Biochemist: What surface does this nanobody cover on its target, a zinc finger protein from Actinomycetes?

The target sequence, possibly a single domain, is: MADSRAPSHPQRWRKVSTWETVQVEDRRMCASCRTVVRSYTYRFHPADSPFYERCVWLSWCSGCRVYTGAMVNVPRDQVLPDALASLRPEERERLKASEIRLVEYLSSRPEDT

The starting binder is: QVQLQESGGGLVQAGGSLRLSCAASGGTISRYNMGWFRQAPGKEREFVAASTGIGGLRYYADSVRGRFTISRDNAKNTVYLEMNSLKPEDTAVYYCAADRGGYPGFPHPELYDFWGQGTQVTVSS

Structural biologist: It covers a face of strands and adjoining loops, with both hydrophobic and charged side chains. Every structure and outcome here is a computed prediction, untested by experiment. Numbering runs sequentially along each chain, without an antibody scheme. Each mutant is built on and compared with the incumbent, the best design so far.

Biochemist: In CDR2, Tyr59 rests against the target's Thr41, Val72 and Val74. Should I worry that Tyr59 to Lys might wreck binding?

Structural biologist: Yes, binding is predicted to worsen greatly. The mutant has no reliable placement on the target. A flexible, charged chain is probably a poor replacement for a ring covering valines.

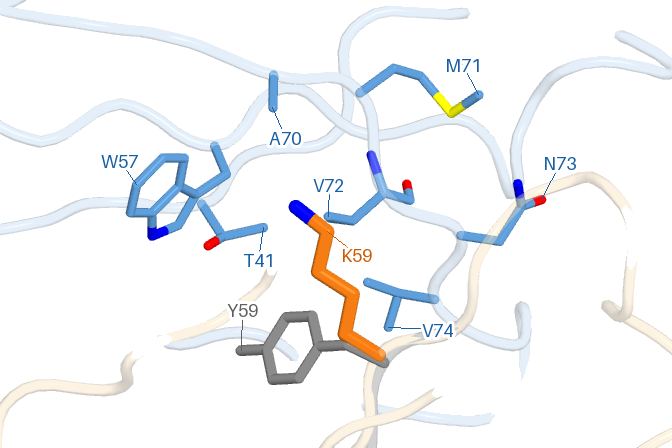
Tyr59 to Lys is overlaid on the earlier pose, with the old side chain gray, the new one orange and target residues, including Thr41, Val72 and Val74, blue. These views use one predicted model apiece and draw its polar contacts as dashes; the discussion ignores those that don't recur across predictions.

Biochemist: In CDR3, Asp99 forms a salt bridge with target Arg28. What happens with Asp99 to Glu?

Structural biologist: Predicted binding stays put. Glutamate keeps the bridge, so either acid seems to serve. Ties leave the incumbent in place.

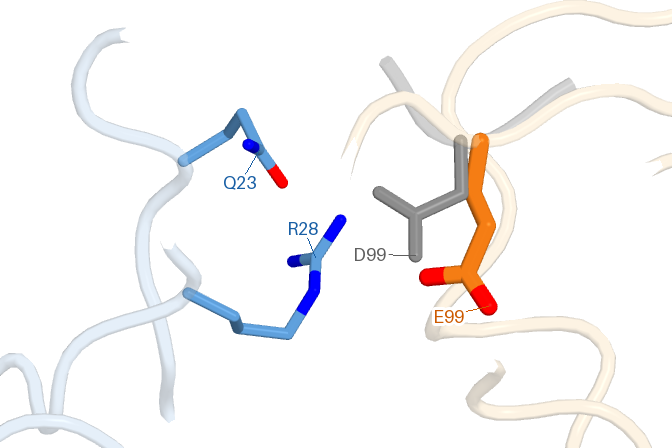
Asp99 to Glu is shown beside target Gln23 and Arg28.

Biochemist: The backbone of Gly101, in CDR3, hydrogen-bonds to target Gln23. True or false: Gly101 to Ser would boost affinity.

Structural biologist: False; modelled affinity stays level. Serine loses that bond and only grazes the target, suggesting the bond contributes little.

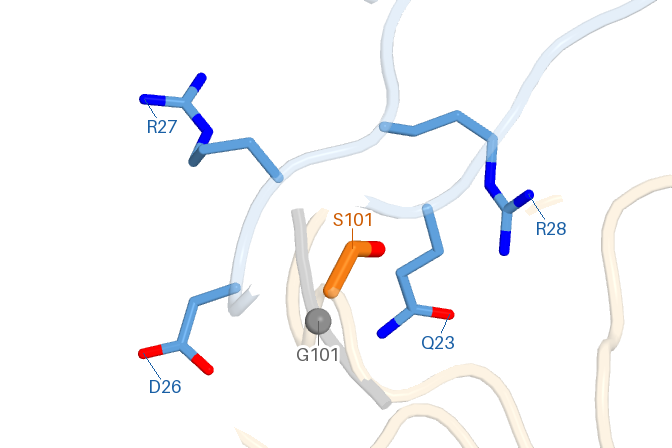
Gly101 to Ser is shown with target Gln23, Asp26, Arg27 and Arg28.

Biochemist: Pro104, in CDR3, just brushes target Ser39 and Trp57. Explain what Pro104 to Arg does.

Structural biologist: It leaves predicted binding about unchanged. The arginine's backbone hydrogen-bonds to both residues, with no evident net benefit.

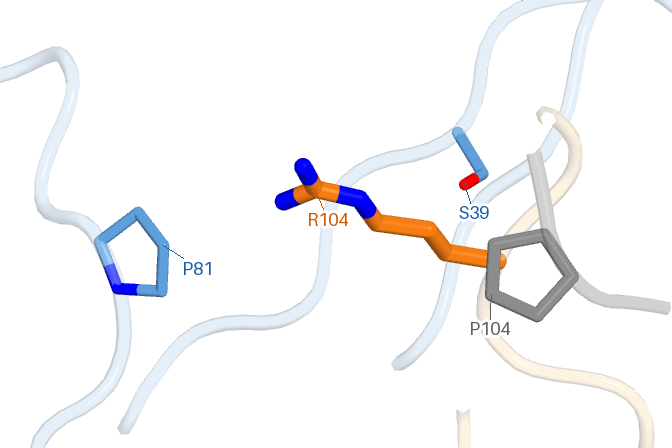
Pro104 to Arg appears with target Ser39 and Pro81.

Biochemist: The binder's Leu57, in CDR2, leans on target Leu80. Does Leu57 to Phe make a weaker binder?

Structural biologist: No, computed binding is much the same. The ring keeps that contact and reaches target Pro81, so extra hydrophobic bulk seems tolerated here but unrewarded.

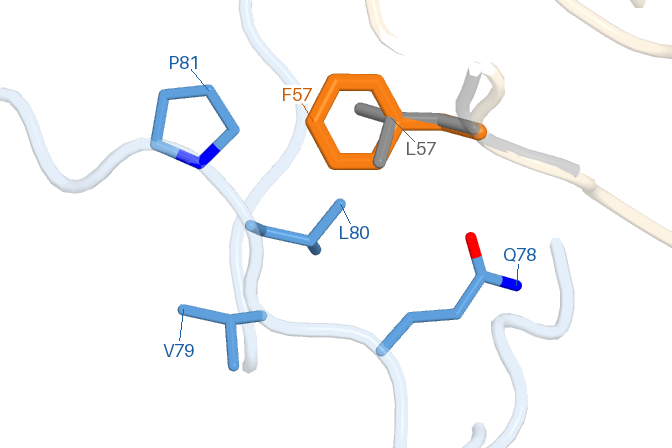
Leu57 to Phe is shown near target Leu80 and Pro81.

Biochemist: Gly102, in CDR3, shares a backbone-to-backbone hydrogen bond with target Asp26. Is Gly102 to Ser harmful or helpful?

Structural biologist: Helpful, the prediction says, and this mutant becomes the incumbent. Serine keeps the bond and adds one from its hydroxyl to the same residue's backbone, while binder Arg100 gains a salt bridge to that aspartate. Being less flexible than glycine, serine may also steady the loop.

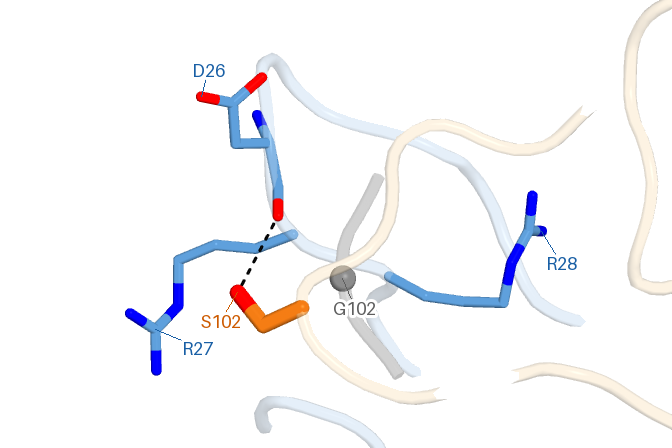
Gly102 to Ser appears beside target Asp26, Arg27 and Arg28.

Biochemist: Leu111, in CDR3, touches target Thr21 and Arg28, with a backbone hydrogen bond to the arginine. Should I worry about Leu111 to Phe?

Structural biologist: No, it is expected to enhance binding, and it joins Ser102 in the incumbent. Phenylalanine keeps those contacts and adds target Trp19, Val37 and Trp57. The broad ring probably fills a largely hydrophobic patch that leucine only partly covers.

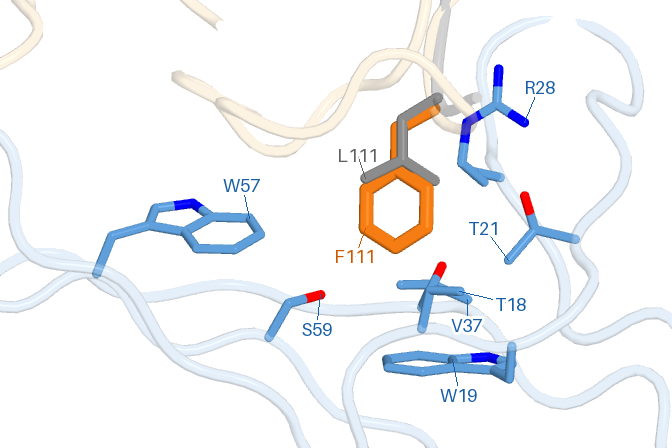
Leu111 to Phe is shown among target Trp19, Thr21, Arg28, Val37 and Trp57.

Biochemist: Gly105, in CDR3, hydrogen-bonds through its backbone to target Trp57. What happens with Gly105 to Ser?

Structural biologist: Predicted binding holds steady. The bond goes, serine only skims target Arg28 and Trp57, and binder Phe111 slips off that tryptophan. A new contact between binder Phe106 and target Val72 may compensate.

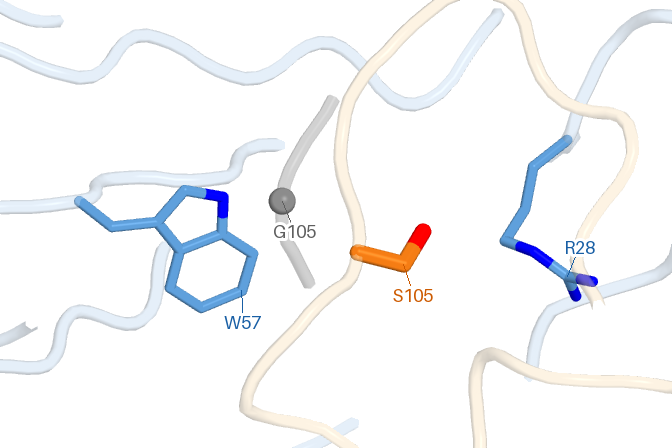
Gly105 to Ser appears with target Arg28 and Trp57, the old binder overlaid on the new pose.

Biochemist: Phe106, in CDR3, lies against target Trp57. True or false: Phe106 to Pro would raise affinity.

Structural biologist: True, predicted affinity goes up, and Pro106 is carried forward with Ser102 and Phe111. Proline itself hardly reaches the tryptophan, but its neighbours rearrange. Binder Pro104 settles onto target Arg28 and Val37, and binder Tyr103 trades packing against target Arg38 and Ser39 for a backbone hydrogen bond to that serine. Proline restricts the backbone, so the gain plausibly comes from loop shape.

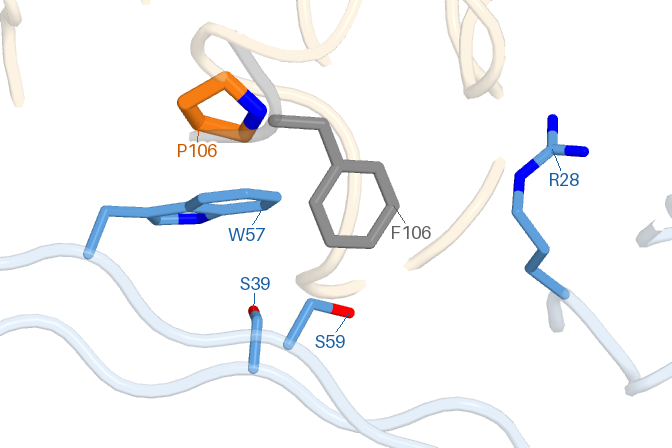
Phe106 to Pro is shown with target Arg28, Ser39, Trp57 and Ser59.

Biochemist: His108, in CDR3, contacts target Thr18 and Trp57, and hydrogen-bonds to that threonine and the backbone of target Ser17. Explain what His108 to Gly does.

Structural biologist: It impairs modelled binding, so histidine stays. Glycine makes no lasting contact, and binder Tyr103 and Pro104 lose backbone hydrogen bonds to the target. A ring that both packs and hydrogen-bonds probably anchors this stretch.

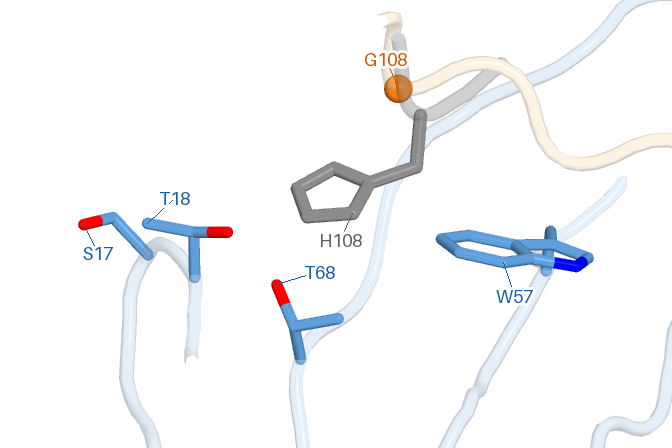
His108 to Gly appears near target Ser17, Thr18 and Trp57.

Biochemist: Arg58, in CDR2, rests on target Gln78 and bonds to it through the backbone. Does Arg58 to Val weaken the binder?

Structural biologist: No, predicted binding is essentially unchanged. Valine sits against target Pro75 and keeps the backbone hydrogen bond, which apparently needs neither arginine's length nor its charge.

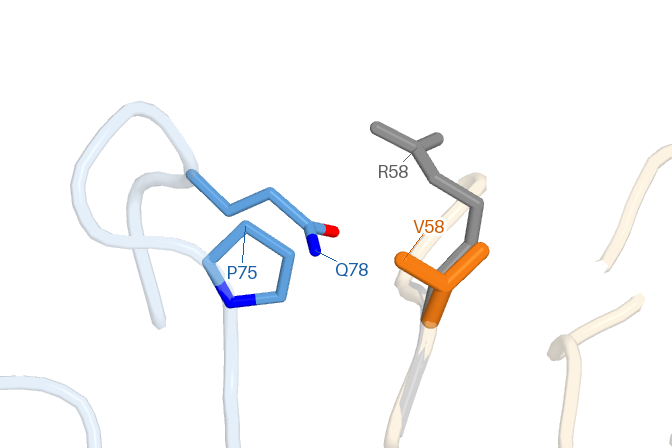
Arg58 to Val is shown beside target Pro75 and Gln78.

Biochemist: The binder's Phe111 contacts target Trp19, Thr21, Arg28, Val37 and Trp57. Is Phe111 to Asp harmful or helpful?

Structural biologist: Harmful, by the prediction. Aspartate hydrogen-bonds to the threonine and keeps the packing and backbone bond with the arginine, but loses the tryptophans and valine. A small acid probably cannot replace that hydrophobic cover, even with a positive charge nearby.

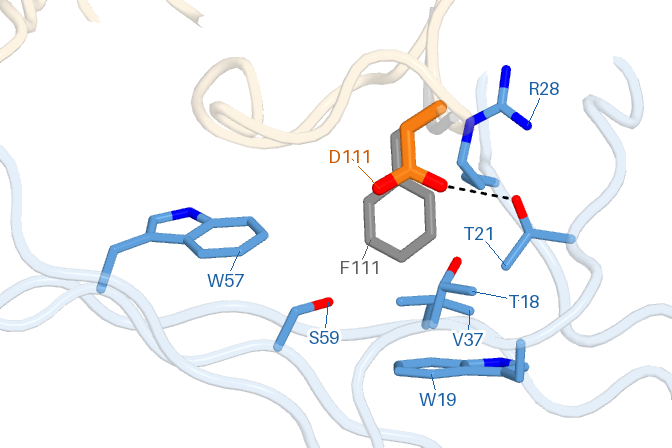
Phe111 to Asp appears among target Trp19, Thr21, Arg28, Val37 and Trp57.

Biochemist: Phe111 to Leu returns the original residue to that same patch. Should I fear for binding?

Structural biologist: Yes, it is predicted to worsen. Leucine retains the backbone bond to target Arg28, but packs only against target Trp57. Hydrophobicity alone seems insufficient: the ring does better than leucine with or without binder Pro106.

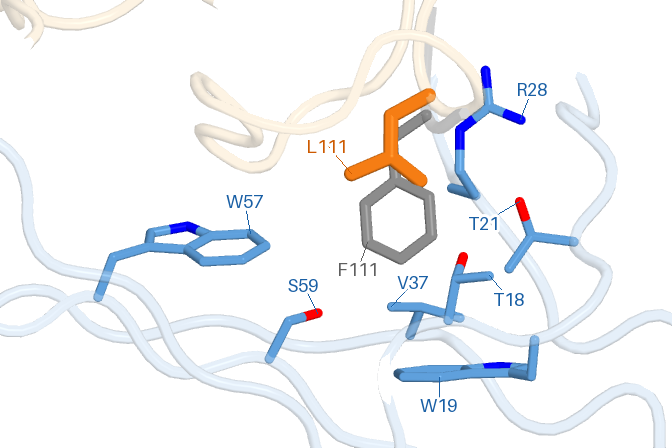
Phe111 to Leu is shown with target Trp19, Thr21, Arg28, Val37 and Trp57.

Biochemist: The binder's Pro104 now lies on target Arg28 and Val37, its backbone bonded to target Trp57. What happens with Pro104 to Gln?

Structural biologist: Computed binding decreases. Glutamine exchanges those contacts for a hydrogen bond to target Thr41, and binder His108 loses its hydrogen bonds to the target. Arginine is tolerated here in the starting design, so proline may matter only once the loop brings it against the target, though the different replacements leave that uncertain.

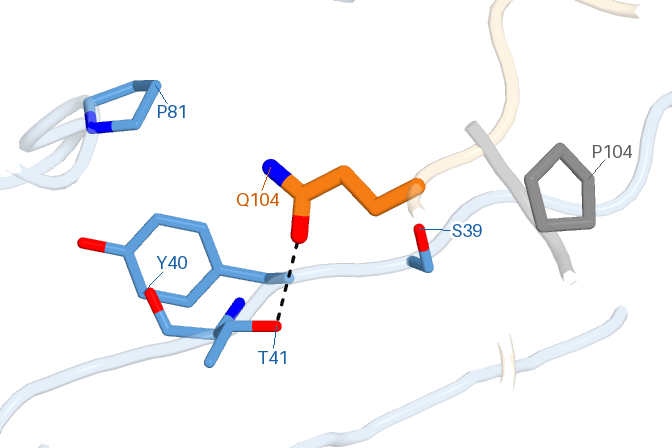
Pro104 to Gln appears near target Ser39, Tyr40 and Thr41, the old binder overlaid on the new pose.

Biochemist: Pro107, in CDR3, nestles against target Trp57, Ala70 and Val72. True or false: Pro107 to Trp would boost affinity.

Structural biologist: False; predicted affinity falls sharply. The new ring still touches target Trp57 and Val72 but loses the alanine, and binder Tyr59 loses its contact with that valine and a hydrogen bond to target Thr41. The bulk probably crowds a snug site, and losing proline may also distort the loop.

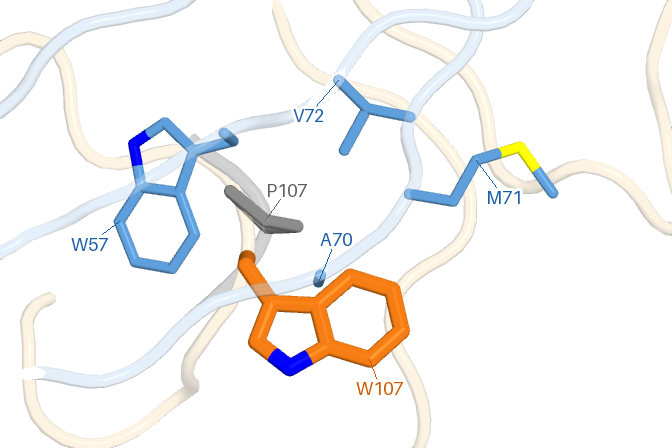
Pro107 to Trp is shown with target Trp57, Ala70, Met71 and Val72.

Biochemist: Glu110, in CDR3, touches and hydrogen-bonds to target Thr18. Explain what Glu110 to Asp does.

Structural biologist: It leaves expected binding about where it is. The shorter acid keeps the hydrogen bond, and the lost packing seems dispensable.

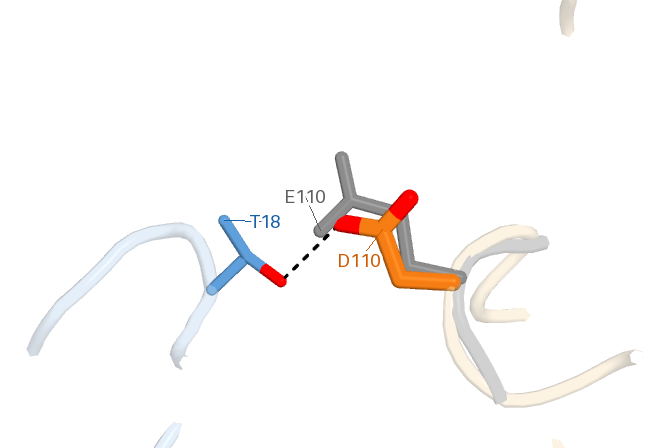
Glu110 to Asp appears beside target Thr18.

Biochemist: The incumbent's Tyr59 covers target Thr41, Val72 and Val74, hydrogen-bonding to the threonine. Does Tyr59 to His make a weaker binder?

Structural biologist: Yes, a far weaker one in the prediction. The binder adopts a different pose, with histidine against target Thr21, Val22, Gln23 and Arg28. Like lysine, the smaller, more polar ring seems unable to hold the valine patch, and contacts elsewhere do not make up for it.

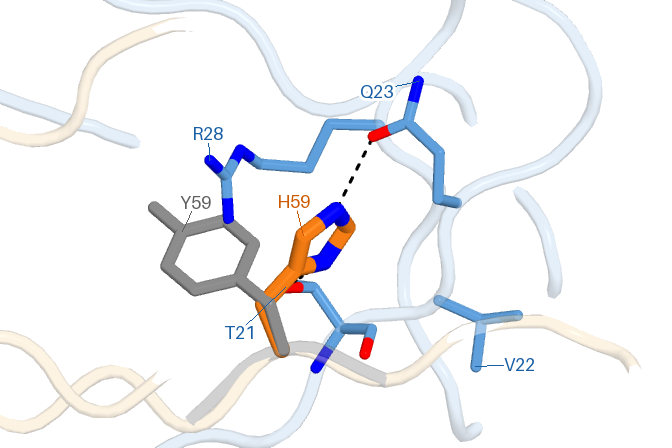
Tyr59 to His is shown with target Thr21, Val22, Gln23 and Arg28, the old binder overlaid on the new pose.

Biochemist: The binder's Gly101 now only grazes target Gln23, Asp26 and Arg27. In this setting, is Gly101 to Ser harmful or helpful?

Structural biologist: Neither, apparently: predicted binding is again level. Serine also stays at the fringe, and although some contacts shift elsewhere, it seems to find nothing useful to grip.

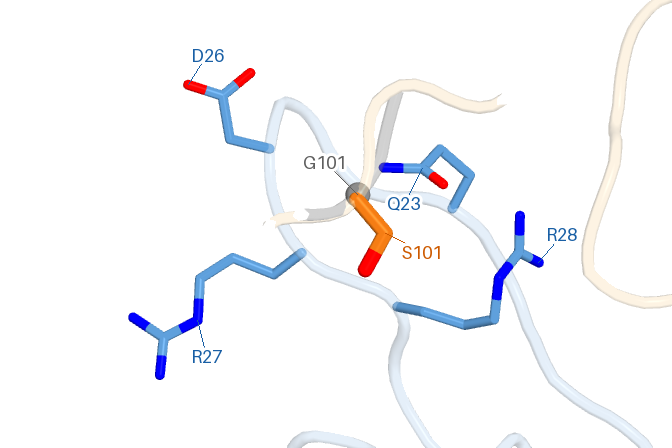
Gly101 to Ser appears near target Gln23, Asp26, Arg27 and Arg28.

Biochemist: Asp113, in CDR3, forms a salt bridge with target Arg28. Should Asp113 to Gln worry me?

Structural biologist: Yes, binding is predicted to worsen. Neutral glutamine loses the bridge and rests against target Gln23, while several other CDR3 contacts drop away. The charge pair likely helps secure the loop.

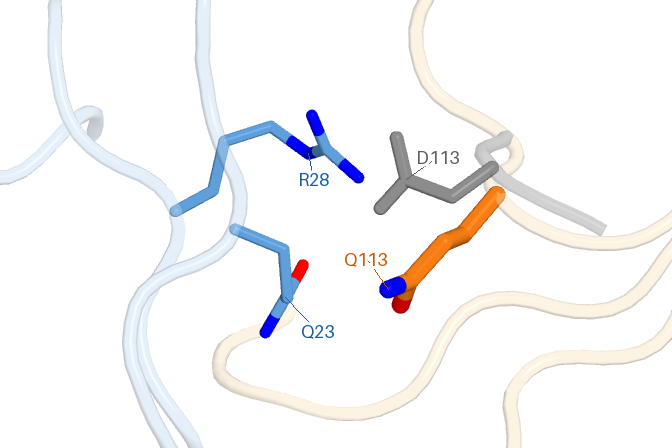
Asp113 to Gln is shown beside target Gln23 and Arg28.

Biochemist: Which design comes out best overall?

Structural biologist: The one combining Gly102 to Ser, Phe106 to Pro and Leu111 to Phe, all in CDR3. It is predicted to bind far better than the start, with a confidently modelled interface.

Its sequence is: QVQLQESGGGLVQAGGSLRLSCAASGGTISRYNMGWFRQAPGKEREFVAASTGIGGLRYYADSVRGRFTISRDNAKNTVYLEMNSLKPEDTAVYYCAADRGSYPGPPHPEFYDFWGQGTQVTVSS

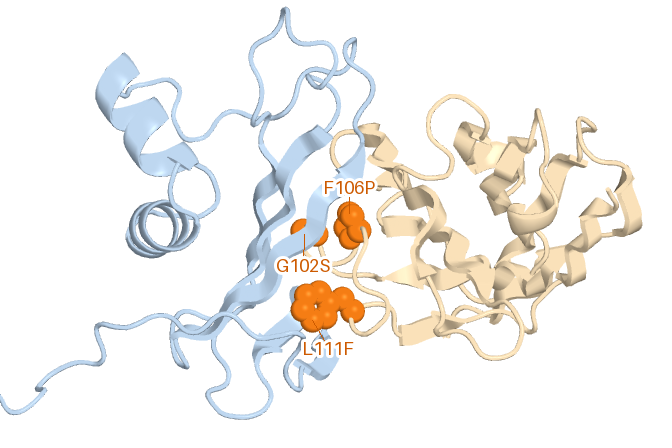
The final complex has the target in pale blue and the binder in pale orange, with the substituted side chains as orange spheres.

Biochemist: So what does this target want from a binder?

Structural biologist: The predictions favor large aromatic rings on its hydrophobic patches: binder Tyr59 over target Val72 and Val74, and binder Phe111 among target Trp19, Val37 and Trp57. They favor an acid at binder position 113 to pair with target Arg28, which either acid at 99 also engages, and histidine at 108 against target Ser17 and Thr18. Elsewhere in CDR3 they prefer compact residues that probably set its shape: Ser102 and prolines at 104, 106 and 107. The binder's framework residues Tyr60, Asp62 and Arg65 add a backbone hydrogen bond and salt bridges, though no mutant tests them.

The substitutions at binder positions 57, 58, 101, 105 and 110 make little predicted difference. What the predictions advise against is replacing the rings at 59 or 111 with smaller or charged side chains, adding bulk at 107, putting glutamine at 104, stripping the side chain from 108 or neutralizing 113.